The target is the DsrH like protein from Acinetobacter.

Target sequence: MKTSTLFLVQASYACTPHTFSKLLKMAAADDQVVLMGDAAMHAANPVIKHFSCAILAAEQALIPAGFISDHLTVLDYAQFADLCLQHSRVVTLK

Starting binder: SKFSDEEIQKLADAVSDFKKFLNGEISEEEVISSLKSFIADVVSSGGDLEYGISQAKAILRMIKKAKN

Folding the sequences together gives this model.
Amino acid sequence: MKTSTLFLVQASYACTPHTFSKLLKMAAADDQVVLMGDAAMHAANPVIKHFSCAILAAEQALIPAGFISDHLTVLDYAQFADLCLQHSRVVTLK
Amino acid sequence: SKFSDEEIQKLADAVSDFKKFLNGEISEEEVISSLKSFIADVVSSGGDLEYGISQAKAILRMIKKAKN
């Protein structure tokens, strides 16, 4: 069981940059971030390099090649479920 | 949003598996597999993920406590 926090970023497309600013202040070095829903469309944002950051394969598939940071870890649904159960604390940011 | 009928059934199946685990019929790993299947279905269908994770975590906590 990991004691770090798993952050699920589910903000609107327009609000996601604000959420990133919050994460820069609140996330510890060993925390994990997952971009989901409309927030996944920020997959090329340079700020992603500051986090251990992931995207779901199903949502990555919707994003044109070259608009996805190579720092993102890609998770299928089973890997995502495992990640959720491995962390003692899961926080949704909407 | 709320769970679909399929998601409700998968959570019910995970609870049933937890009861079997308490009776020594199946392993902890089998219950965890059911919980993962439930979460995977919630995320893939766009269900209420925060609530679904909360429910799965409650069962996982009971498993860990029962092992002590």

All structures and binding effects described here were predicted by computation, and none was measured in an experiment.

The first trial made the substitution A40->G in the binder's second helix, where alanine rested against the target's Y77. Predicted binding was reduced. Glycine only grazed target Y77 and A81, so losing the methyl group probably cost useful packing, and the more flexible backbone may also have weakened the helix.

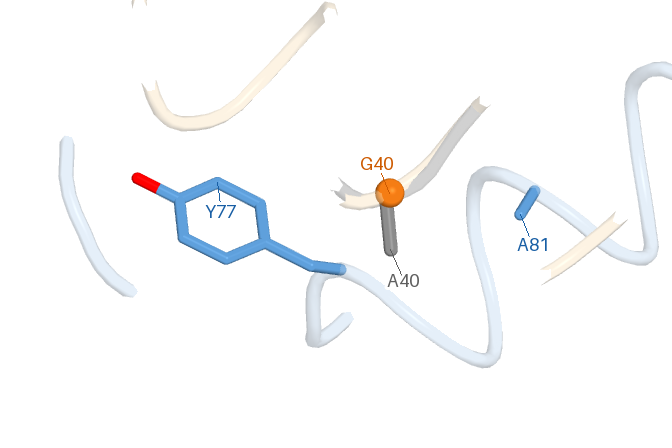
A40->G near target Y77 and A81, with the old side chain in gray, the new one in orange and target residues in blue. The close-ups each come from a single predicted structure, whose polar contacts are dashed; the text follows the consensus of the predictions, so the two can differ.

One turn along that helix, V43->K replaced a valine that lay against the target's Y77 and F80. This greatly reduced predicted binding. The binder could no longer be placed on the target with confidence, leaving no contacts to interpret, but a long, charged side chain plausibly fitted poorly at this hydrophobic site.

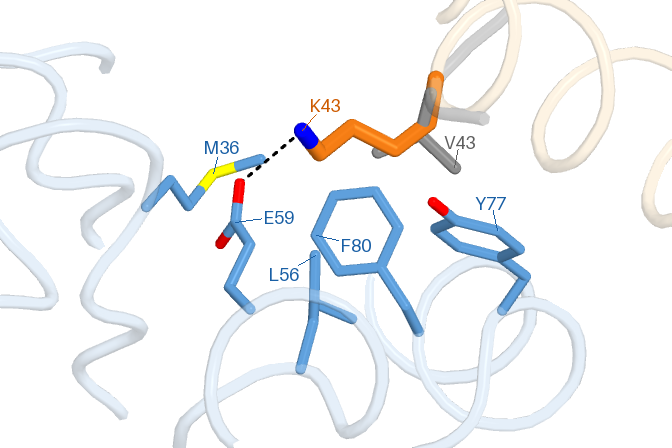
V43->K with target M36, L56, E59, Y77 and F80.

In the binder's third helix, L60->K changed a leucine that touched target L85. Predicted binding improved, and this became the working design, the basis for further substitutions. Lysine lay against target M1 and formed a hydrogen bond to the backbone of target L85. Its amino group, which can donate such bonds as leucine's side chain cannot, was the likely advantage.

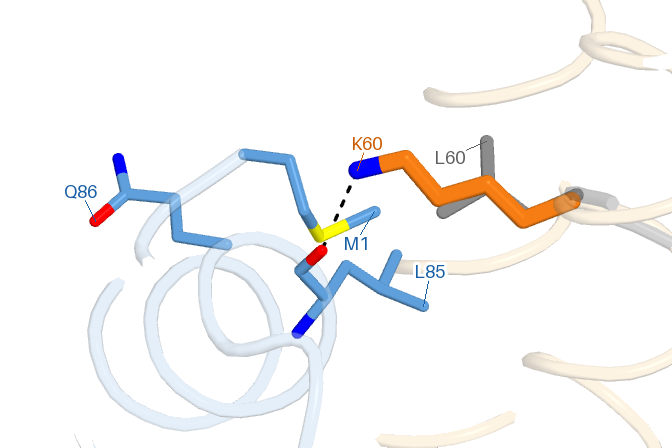
L60->K with target M1, L85 and Q86.

Next came D41->E, at a second-helix position with no lasting contact with the target. The result was improved predicted binding, and E41 joined the working design. Glutamate made no lasting contact either, so the interface did not explain the gain.

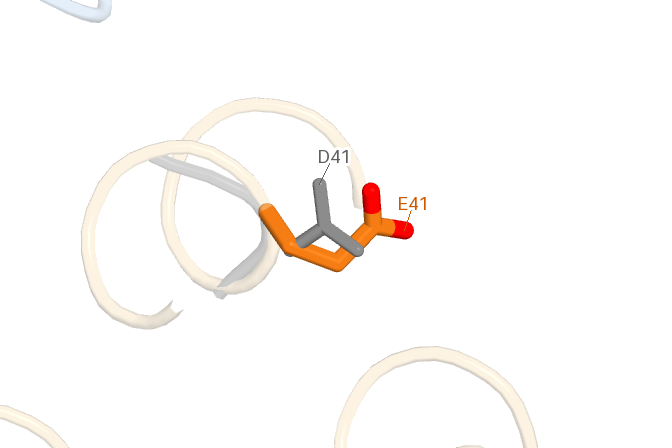
D41->E, with no target residue near enough to be shown.

The substitution S44->K altered a second-helix serine that leaned on target Y77. Predicted binding was essentially unchanged, and serine stayed. Lysine met the same tyrosine, while binder I39 added a contact with target C84. The position apparently had room for a longer side chain without benefiting from it.

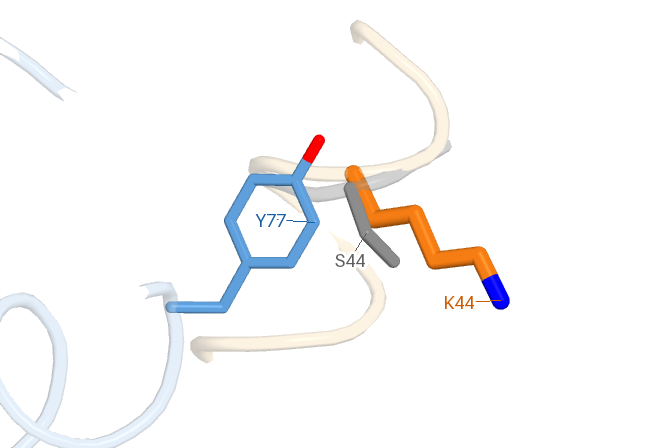
S44->K beside target Y77.

With K57->L, the third helix exchanged a lysine that touched target V90 and hydrogen-bonded to the backbone of target C84 and H87. Predicted binding improved, so leucine was carried forward. It settled against target L85, as did binder L35, and binder I39 reached target F80. Better hydrophobic packing across both helices seemed to outweigh the lost hydrogen bonds.

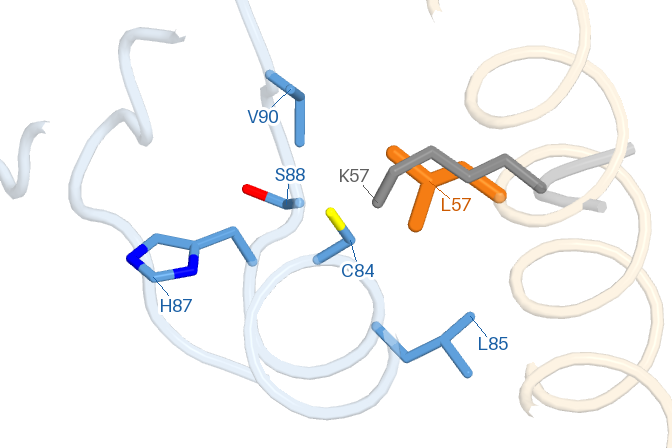
K57->L with target C84, L85, H87, S88 and V90.

A turn earlier in the same helix, I53->M replaced an isoleucine seated against target C84 and V90. Here predicted binding was reduced. Methionine kept both partners, binder L49 reached target L8, and binder E50 formed a salt bridge with target K94. However, binder I39 and L57 both lost touch with target L85, which suggested that the longer side chain disturbed the surrounding fit.

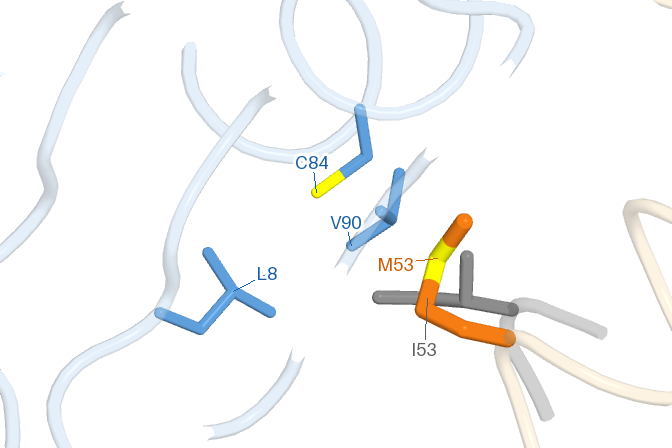
I53->M with target L8, C84 and V90.

The trial of V43->L returned to the binder valine beside target Y77 and F80. Predicted binding was sharply reduced. Leucine still met both rings and also reached target L56, while binder I53 gained a contact with target F80. These contacts did not account for the loss, though the site may have suited the compact shape of valine too closely to accept an extra carbon.

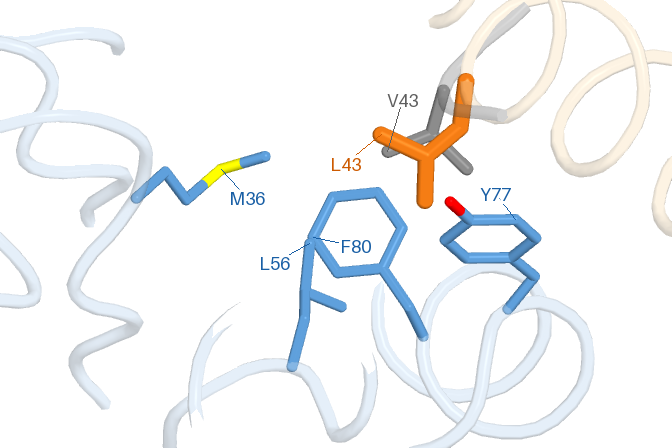
V43->L with target M36, L56, Y77 and F80.

Then L57->Y put an aromatic ring in place of the binder leucine touching target L85. This left predicted binding about the same, and the working design kept leucine. Tyrosine contacted target L85, S88, R89 and V90 and hydrogen-bonded to the backbone of target C84 and H87. Binder I39, E50 and K60 gained interactions too, but binder L35 parted from target L85, and binder I53 from target C84. The gains and losses may have cancelled.

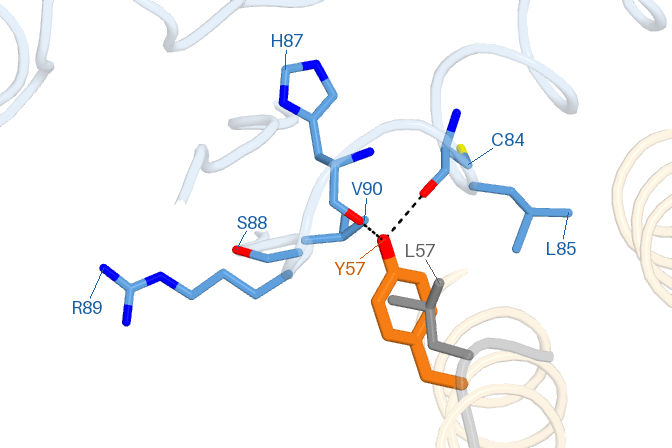
L57->Y with target C84, L85, H87, S88, R89 and V90.

In the next trial, I53->R brought a positive charge to the spot where the binder's isoleucine met target C84 and V90. A large reduction in predicted binding followed. Arginine retained those contacts and hydrogen-bonded to the backbone of target C84 and H87, but binder L35 and L57 came away from target L85, and binder I39 from target F80. The new bonds probably could not repay the lost packing and the cost of placing a charge among hydrophobic residues.

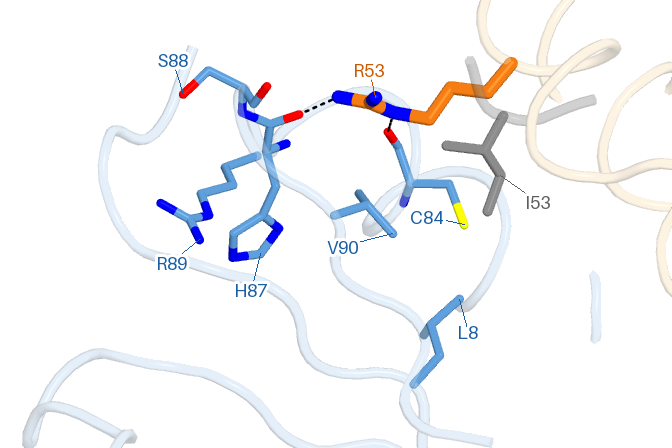
I53->R with target L8, C84, H87, S88, R89 and V90.

Back on the second helix, K36->L replaced a lysine lying along target A78 and D82. Predicted binding was strongly reduced. Leucine touched target A81, D82 and L85, while binder L35 lost target L85 and binder I39 lost target F80. A nonpolar side chain was presumably a poor neighbour for the aspartate, whose negative charge lysine could balance.

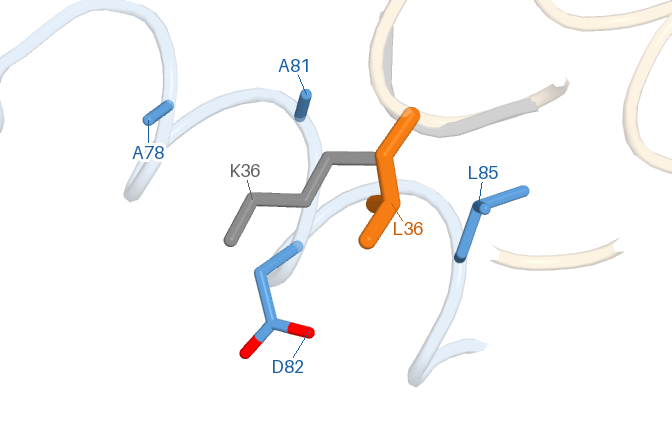
K36->L with target A78, A81, D82 and L85.

The substitution A40->I enlarged the binder alanine next to target Y77. It improved predicted binding and entered the working design. Isoleucine covered both Y77 and A78 of the target, and elsewhere binder E50 formed a salt bridge with target K94. Together with the glycine result, this suggested that position 40 benefited from more hydrophobic surface.

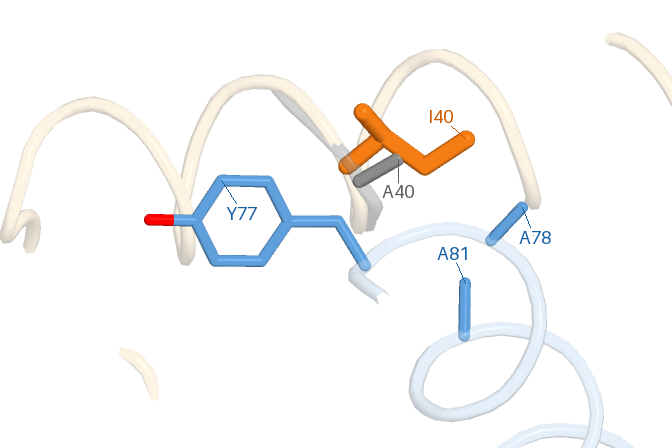
A40->I with target Y77, A78 and A81.

By now the binder's K36 touched target A78 and D82 and held a salt bridge with the latter, and K36->N exchanged it for a neutral amide. Predicted binding was reduced. Asparagine only brushed target A78, A81, D82 and L85. Although polar, it probably lacked both the reach and the charge to stand in for lysine.

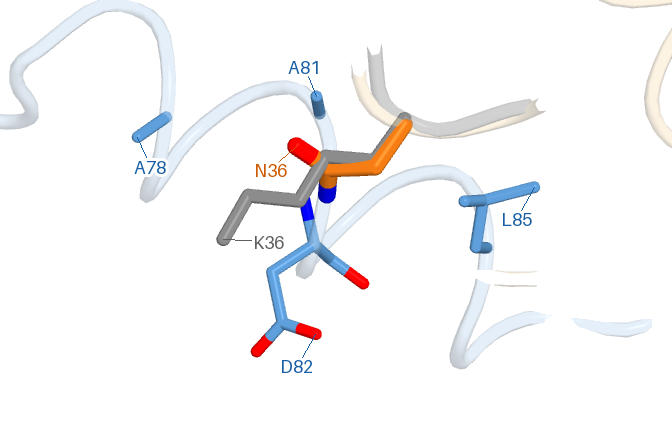
K36->N with target A78, A81, D82 and L85.

On the third helix, E50->H changed the glutamate that rested on target T92 and paired with target K94. There was little change in predicted binding, and glutamate was retained. Histidine made only a glancing contact with target T92 and no salt bridge, so that charge pair apparently contributed little.

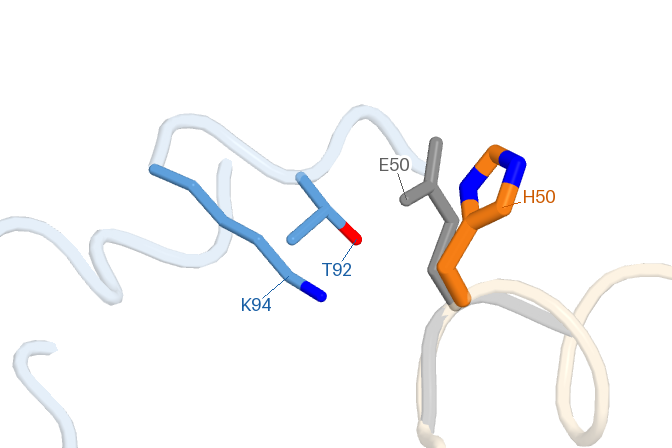
E50->H with target T92 and K94.

Farther along that helix, R61->K swapped one basic residue for another where arginine just skimmed target S88. Predicted binding stayed much the same, and arginine remained. Lysine had no persistent target contact, as might be expected at the fringe of the interface.

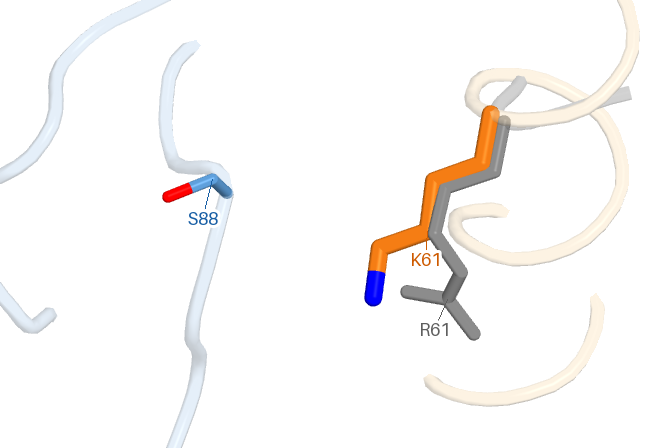
R61->K near target S88.

The trial of I53->K again replaced the binder isoleucine against target C84 and V90. Predicted binding was greatly reduced. Lysine touched target L8 and V90 and hydrogen-bonded to target T92, but no longer met target C84. Binder E50 traded its packing and salt bridge for a hydrogen bond to target T92, and binder K60 gained packing against target L85. As with arginine, the likely problem was a long, charged side chain in a site suited to a branched hydrophobic one.

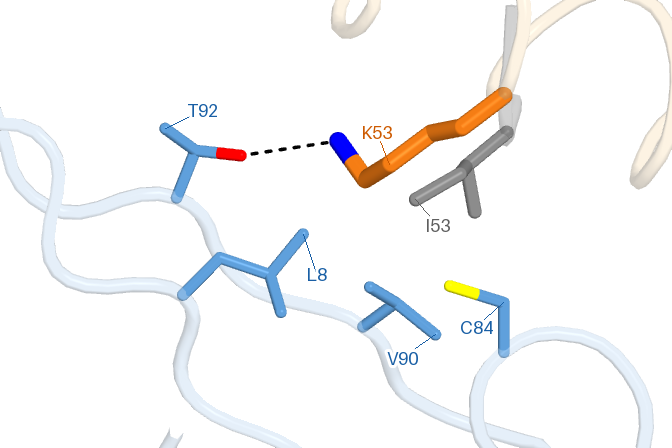
I53->K with target L8, C84, V90 and T92.

With K36->Y, a phenol ring replaced the binder lysine that lay along target A78 and formed the salt bridge to target D82. This reduced predicted binding by a wide margin. Tyrosine contacted target D82 and L85 and hydrogen-bonded to the aspartate, but a neutral hydrogen bond seemed unable to replace the charge pairing.

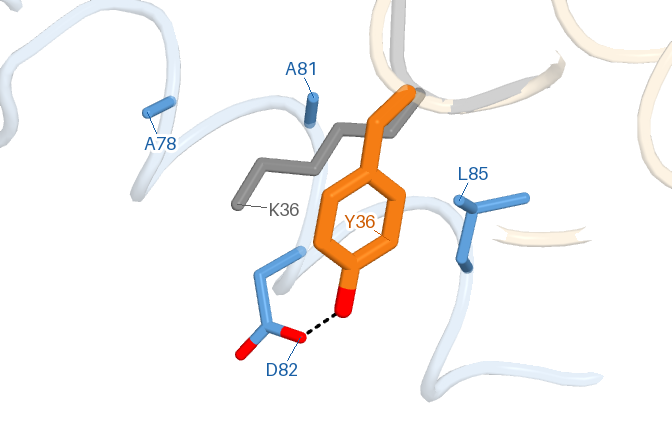
K36->Y with target A78, A81, D82 and L85.

The best design overall carried A40->I, D41->E, K57->L and L60->K. Its predicted binding was greatly improved over the start, and its interface was modelled with confidence.

Final binder: SKFSDEEIQKLADAVSDFKKFLNGEISEEEVISSLKSFIIEVVSSGGDLEYGISQALAIKRMIKKAKN

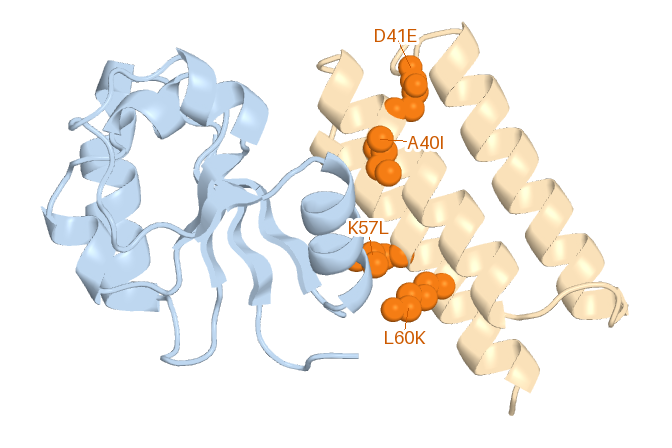
The whole final complex, with the target in pale blue, the binder in pale orange and the side chains that differ from the start as orange spheres.

Against this target, the predictions favored two helices presenting closely fitted hydrophobic side chains to the target's Y77, F80, C84, L85 and V90. Binder V43 and I53, both branched next to the backbone, outperformed every replacement tried. Isoleucine was preferred over smaller residues at binder position 40, and leucine over lysine at 57, where tyrosine did about as well. Binder L35, I39 and L49 completed this surface, although they were never varied.

Around that core, the predictions favored lysine at binder position 36, opposite target D82, and at 60, within reach of the backbone of target L85. Glutamate at binder position 41 helped for no evident reason, while 44, 50 and 61 each tolerated the one substitution tried. The changes to avoid in the binder, on these predictions, were added length or positive charge at 43 and 53, glycine at 40, and loss of the positive charge at 36, even when the replacement offered new contacts or hydrogen bonds.